# Mutating a minibinder against a bacterial cAMP-binding domain

The target was a Bacteroidota cAMP-binding domain, from CRP or a regulatory subunit of cAMP-dependent protein kinases.

Target sequence: MTDASFCEPLLKNLKNIAAIDLESEDIIIARSQEIVIPKGQVILREGTVSRYCYFIVSGKARSYYTDPDKATTTWLFHFNEPFSNAKNLFINDYKSFLTGLPATLTIETLTEVTAIRWSYDNFEYMCKHIPVFEKLMRKLNEAFFIVMYDRISSLLTLSAAERYKKLLLEEPHLINMFSNYYLASYLHVTPQSLSRIKSKCLGRA

Starting binder sequence: GRLFRAFLRRYAGLPYWRKLMWLFFFLQQLLDEYVFARFAYEASEEAKNDPEVRAAYEEAKKNLWDVLDEFKEWYDENR

Computed backbone of the complex, before any changes:
């Protein structure tokens, strides 16, 4: 491989979890593909099959649901910064990717994105041929579950104002990364509601 | 509950990390059902006042919460 440097962001992330020998690195590099995606591109549309899992190297994207009125409700934001975790770094519709059933999420770039991607076949090949992959997948799935548990429980149990305060405490970086439109979508409120919530929190903080 | 136990029984023979993958699939199915039930419930004042729409929304919410909670308990016992 004359230019394997594209994989360094992914390999650095995985090496924080477990030691990876050179043979396993070579397999990961050979089974991974770098892709550059223009701003505003839909890389997965609801109703189609998710062919790839992505690790975001740079740029911003989101996963979202579209309701019948064509409004969107953001499920996750995707970006790679020092404060990113698994829900930010890895992009797919997990149900569709594992089963081949139609996706329920749409995934769209909000800037130009550089990412590393795998087909399902390449993912399964890595599972079979990389001895440490069981530990890597276990730790990644556990980290992702903890973050997903927190997000779902917040959506189900907290008011919109409480979700905004929680965002300020735990994800303050999102405020400067995304517009109020996208933040409102992520908090599952209208932009008008978010504006009112922000006014109340600013006046009471 | 019965949904979570039926799920675990289906995948009992898999390695732990593979079970986690299929549990995320199951959780996403329930999340999808909740989101779309919420869309239906919030579509109009007529929908909000329809007992069947309201019941479906509340059931989807309960199912998601119950499985999320049981998944967390299972995770804590098996990690």
């Amino acid at each position: 491989m004359t230019d394997a440097s594209f994989c360094e962001p992914l390999l650095k992330n995985l090496k924080n979890i477990a030691a990876i020998d050179l043979e396993s690195e070579d397999i990961i590099i050979a089974r991974s593909q770098e892709i550059v995606i223009p701003k505003g591109q839909v890389i997965l549309r609801e109703g189609t099959v998710s062919r790839y899992c992505y690790f975001i190297v740079s740029g911003k994207a989101r996963s979202y649901y579209t309701d019948p009125d064509k409004a969107t409700t953001t499920w996750l934001f995707h970006f790679n910064e020092p404060f990113s975790n698994a829900k930010n770094l890895f992009i797919n519709d997990y149900k569709s990717f594992l089963t081949g059933l139609p996706a329920t999420l749409t995934i769209e770039t909000l800037t130009e994105v550089t990412a590393i991607r795998w087909s399902y076949d390449n993912f399964e090949y890595m599972c079979k041929h990389i001895p440490v992959f069981e530990k890597l997948m276990r730790k990644l799935n556990e980290a992702f579950f903890i973050v997903m548990y927190d997000r779902i429980s917040s959506l189900l149990t907290l008011s919109a104002a409480e979700r905004y305060k929680k965002l300020l405490l735990e994800e303050p970086h999102l405020i400067n990364m995304f517009s109020n439109y996208y933040l409102a979508s992520y908090l599952h409120v209208t932009p008008q509601s978010l504006s009112r919530i922000k006014s109340k929190c600013l006046g009471r903080a | 509950g019965r949904l979570f136990r039926a799920f675990l029984r289906r995948y009992a023979g898999l390695p732990y990390w593979r079970k986690l993958m299929w549990l995320f699939f199951f959780l996403q199915q329930l999340l999808d059902e909740y989101v779309f039930a919420r869309f239906a419930y919030e579509a109009s004042e007529e929908a909000k006042n329809d007992p069947e729409v309201r019941a479906a929304y509340e059931e989807a919410k309960k199912n998601l919460w119950d499985v999320l909670d049981e998944f967390k308990e299972w995770y804590d016992e098996n990690r």

Every structure and every effect on binding described here came from computation, with outcomes judged by an interface score and never measured in an experiment.

## Round 1: D32R

The binder mutation D32R, in helix 2, was predicted to be deleterious. The aspartate had hydrogen-bonded to target Y65 and T104 and formed a salt bridge with target K95. Arginine traded all of these for a salt bridge to target E46, and nearby binder Q28 lost hydrogen bonds too. A short acid probably suited this polar patch better than a long base. The starting design remained the running best.

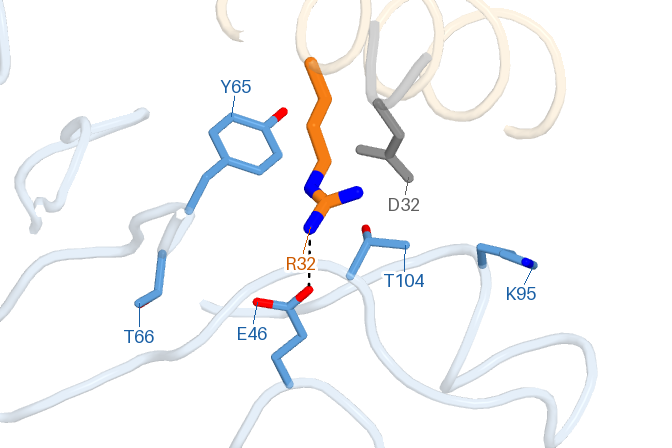
D32R near target E46, Y65, K95 and T104, with the old side chain in gray, the new one in orange and target residues in blue. These views use one predicted model apiece and draw its polar contacts as dashes; only those that persist from model to model count as bonds in the text.

## Round 2: F39Y

With F39Y, predicted binding was far weaker. The phenylalanine, further along helix 2, had rested against target Y65, T66, D67, P68 and T73. The variant could not be placed reliably on the target, so its contacts were unknown. The site may have had no good way to accommodate the added hydroxyl.

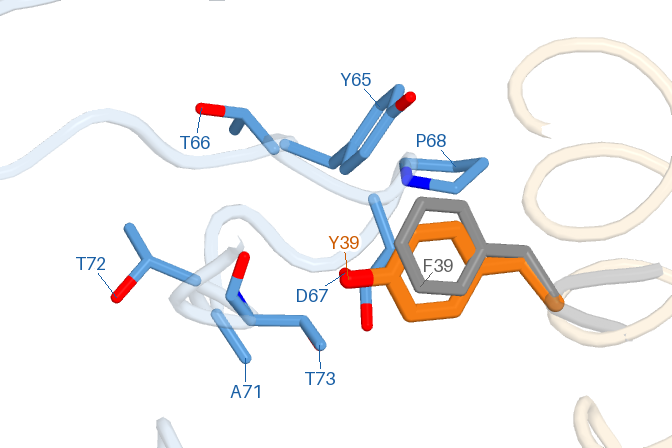
F39Y, superimposed on the earlier design's pose, with target Y65, T66, D67, P68 and T73.

## Round 3: W22Y

W22Y, also in helix 2, was far inferior by the score. Tryptophan had packed against target T99, whereas tyrosine only grazed target L98 and T99. Elsewhere, binder L27 gained contact with target M148, but binder Y16 and Q28 lost hydrogen bonds. The larger ring may have helped seat the whole helix.

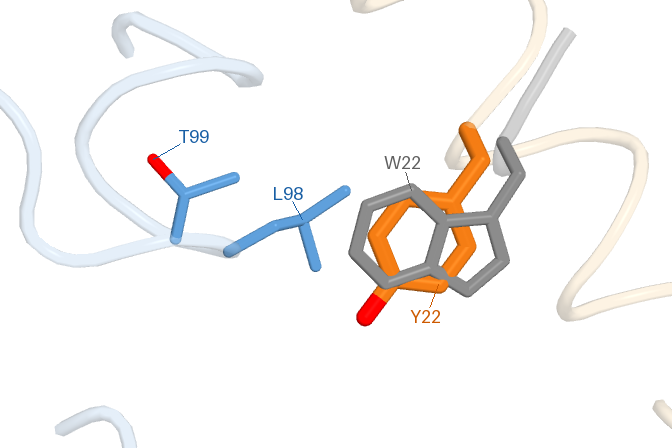
W22Y beside target L98 and T99.

## Round 4: R38Y and L68M

The variant combining R38Y and L68M was expected to be a much weaker binder. Binder R38 had hydrogen-bonded to the backbone and side chain of target H188, while binder L68, in helix 4, had lain against target Y149, I152 and S153. No dependable complex emerged, and the loss could not be assigned to either mutation.

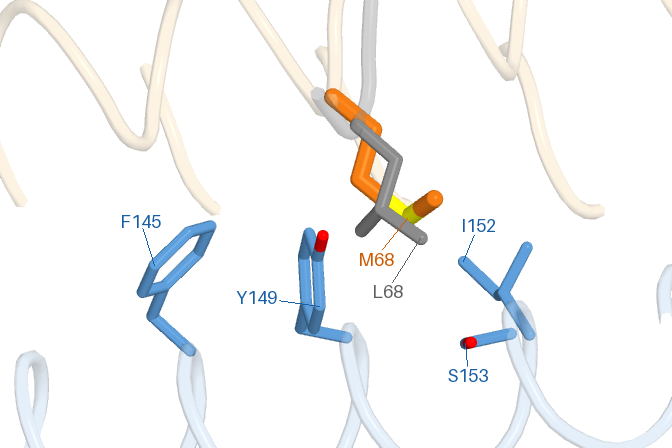
L68M with target F145, Y149, I152 and S153.

## Round 5: M21R and K72L

Together, M21R and K72L were predicted to be strongly deleterious. Binder M21 had sat among target Y94, L98 and F123, and binder K72 against target F145 and Y149. Placing a charge in the methionine's hydrophobic surroundings could have been costly, but the variant's binding geometry was uncertain and neither mutation was tested alone.

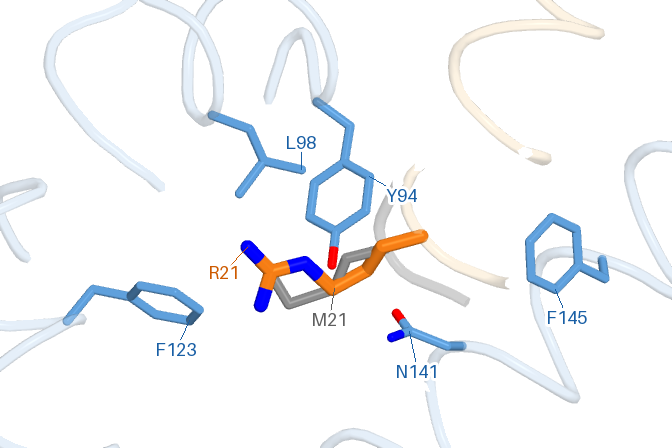
M21R among target Y94, L98, F123 and N141.

## Round 6: Y75F

The Y75F variant was predicted to bind far more tightly and became the running best. Both rings, in helix 4, touched target E142, F145 and I146, so the contacts did not explain the gain. One possibility was that removing the hydroxyl avoided the cost of partly burying a polar group.

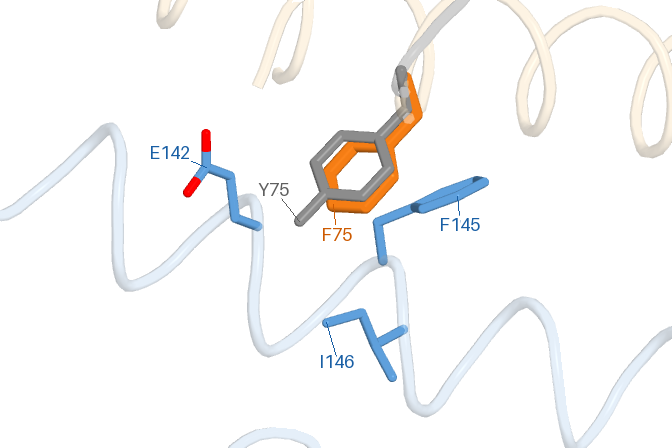
Y75F against target E142, F145 and I146.

## Round 7: F25L and Q28A

Adding F25L and Q28A to the Y75F design was predicted to be neutral, and the pair was not kept. Leucine preserved the phenylalanine's contacts with target K95 and T99. Alanine gave up the glutamine's hydrogen bonds to target D93 and the backbone of target Y94 and K95. Those bonds perhaps contributed little, unless the leucine offset their loss.

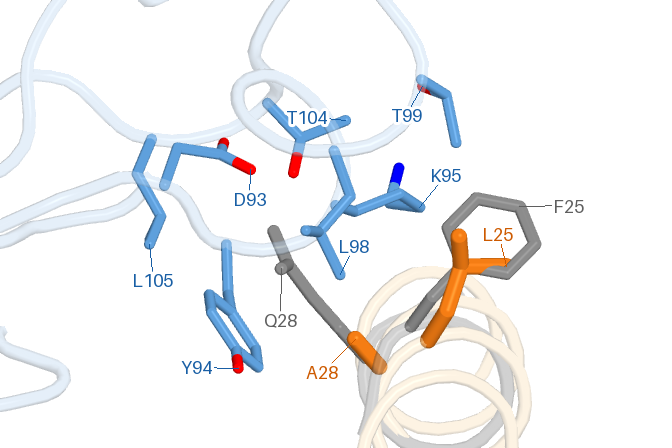
F25L and Q28A with target D93, Y94, K95 and T99.

## Round 8: M21L

M21L left predicted binding about the same and was not carried forward. In the running best, the methionine touched target L98 and F123, whereas leucine touched target Y94, F123 and N141. This patch appeared to accept either hydrophobic shape.

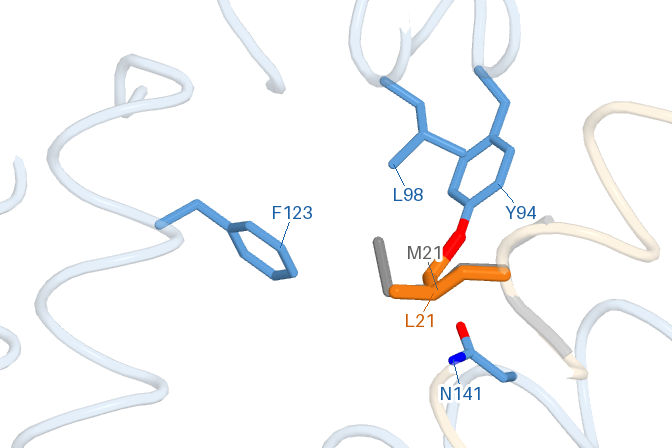
M21L among target Y94, L98, F123 and N141.

## Round 9: L64I

L64I, in helix 4, was inferior by the score. Both isomers met target I152 and L156, so their partners offered no clear explanation, although binder D32 lost its packing against target Y65. Isoleucine branches closer to the backbone, which may have suited this helical position less well.

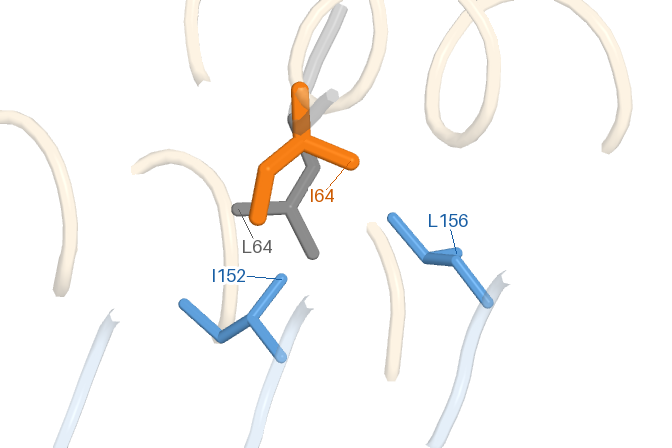
L64I beside target I152 and L156.

## Round 10: D69Q

D69Q was predicted to be beneficial and joined Y75F in the running best. The aspartate, in helix 4, had made no consistent contact with the target. Glutamine leaned on target Y149 and hydrogen-bonded to it, and binder Q28 gained a hydrogen bond to target T104. The longer, neutral side chain probably reached a partner that aspartate could not.

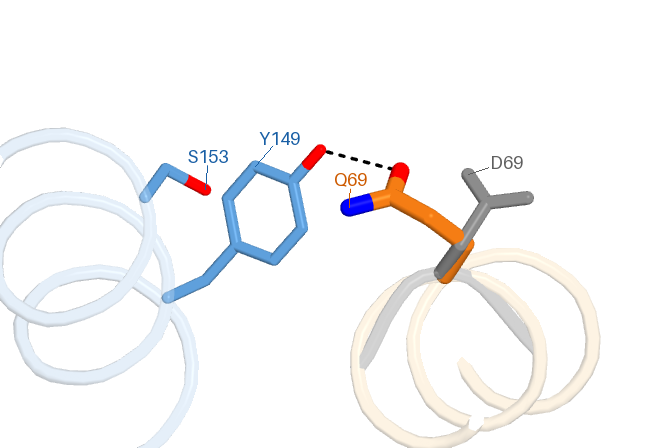
D69Q with target Y149 and S153.

## Round 11: M21G

M21G was about level with the running best by the score and was not retained. Methionine had nestled against target Y94, L98 and F123, while glycine hardly reached the target. Taken with M21L, this suggested that the side chain added little despite its contacts.

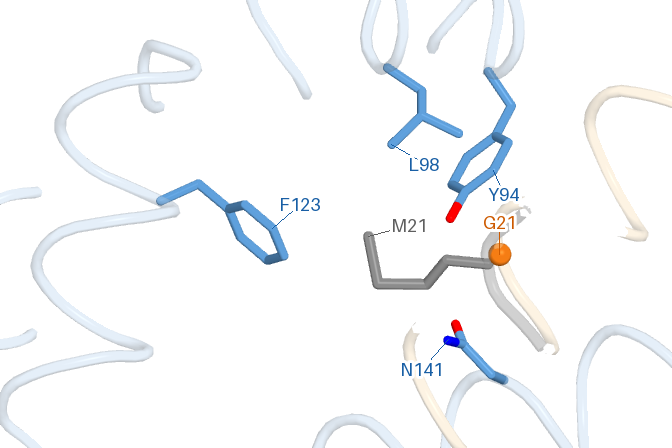
M21G facing target Y94, L98, F123 and N141.

## Round 12: F39R

The F39R variant was predicted to bind more weakly. Arginine formed a salt bridge with target D67 and a hydrogen bond to target T73, but lost the ring's packing against target Y65, T66 and P68. Together with F39Y, this pointed to a preference for a wholly nonpolar ring, even among polar neighbors.

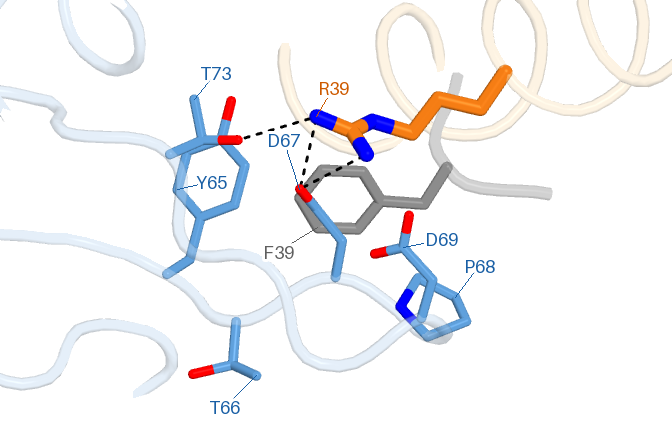
F39R with target Y65, T66, D67, P68 and T73.

## Round 13: L31M

L31M, in helix 2, was predicted to be neutral, leaving the running best unchanged. Leucine and methionine both lay against target W75, whose ring apparently accepted either medium-sized hydrophobic partner.

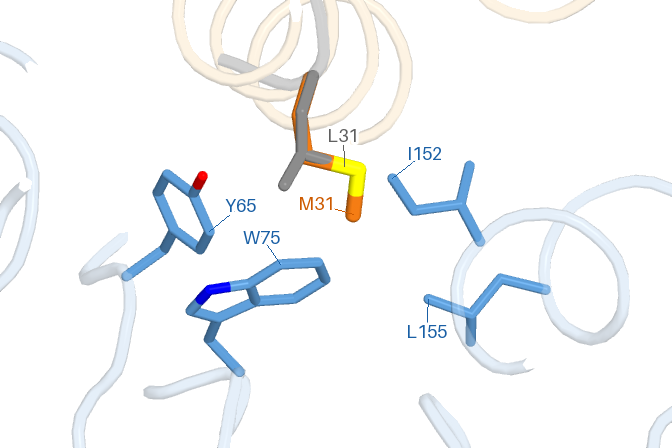
L31M near target Y65, W75, I152 and L155.

## Round 14: F24I and F71G

The variant with F24I and F71G was expected to be a stronger binder and became the running best. In helix 2, isoleucine kept the phenylalanine's contacts with target Y94, N141, F144 and F145 and added target M148. In helix 4, glycine all but lost the former ring's contact with target F145.

Binder L20 also gained packing against target F145, and binder L27 against target M148. Removing the bulky rings may have let helix 2 settle more snugly, but neither mutation could be credited separately.

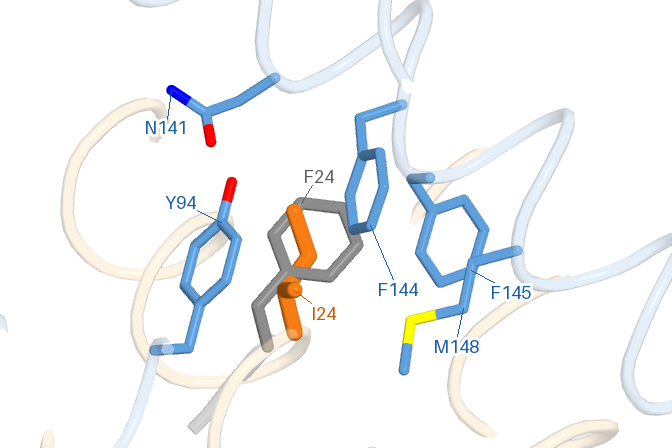
F24I among target Y94, N141, F144, F145 and M148.

## Round 15: L68Y

With L68Y, predicted binding was weaker, and the mutation was dropped. Tyrosine retained the leucine's contacts with target Y149, I152 and S153, reached target L156 and hydrogen-bonded to target S153. Contacts along helix 2 shifted too: binder D32 gained a salt bridge, but binder W22 and F25 lost some packing and binder R38 lost a hydrogen bond to target H188. The larger ring may have disturbed the overall fit.

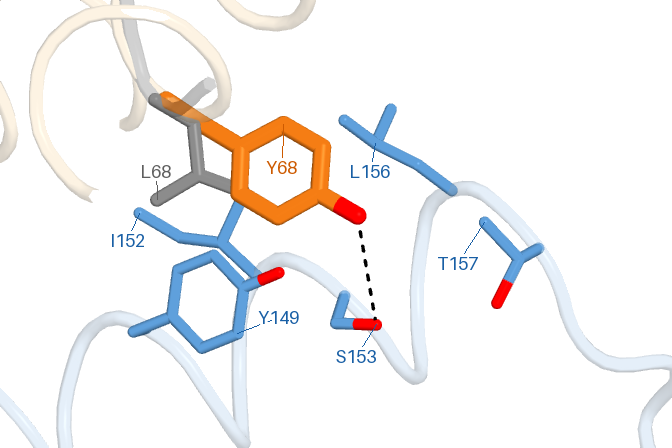
L68Y with target Y149, I152, S153 and L156.

## The final design and what the target favored

The overall best design carried F24I, D69Q, F71G and Y75F. It was far superior to the start by the score, and its interface was modelled with confidence.

Final binder sequence: GRLFRAFLRRYAGLPYWRKLMWLIFFLQQLLDEYVFARFAYEASEEAKNDPEVRAAYEEAKKNLWDVLQEGKEWFDENR

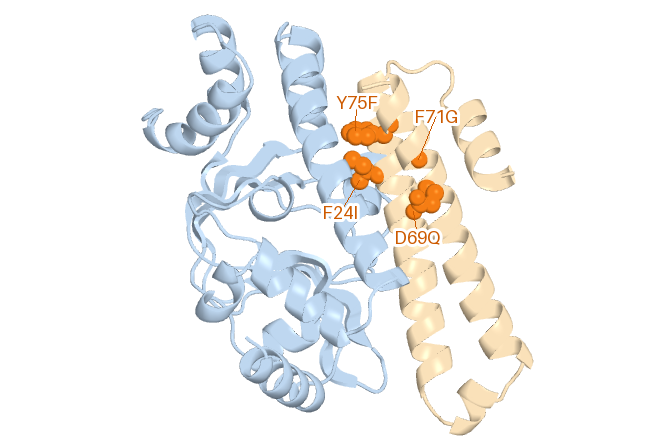
The final complex, with the target in pale blue, the binder in pale orange and side chains that differ from the start as orange spheres.

The predictions favored nonpolar packing along the target helix running through F145, M148, I152 and L156. On binder helix 4, that meant phenylalanine at 75 and leucines at 64 and 68, supplemented by glutamine at 69 to hydrogen-bond with target Y149. Isoleucine at binder position 24 and glycine at 71 were favored as a pair.

On binder helix 2, the predictions favored tryptophan at 22 against target T99, aspartate at 32 for target Y65 and T104, and phenylalanine at 39 over target Y65 and P68. Binder position 21 tolerated leucine or glycine, 31 tolerated methionine, and 25 and 28 accepted smaller residues together.

The binder changes to avoid, by these predictions, were tyrosine at 22, 39, 68 or 75, arginine at 32 or 39, and isoleucine at 64, along with the pairs R38Y with L68M and M21R with K72L. A new salt bridge or hydrogen bond did not by itself ensure stronger predicted binding, particularly when it came at the expense of existing packing.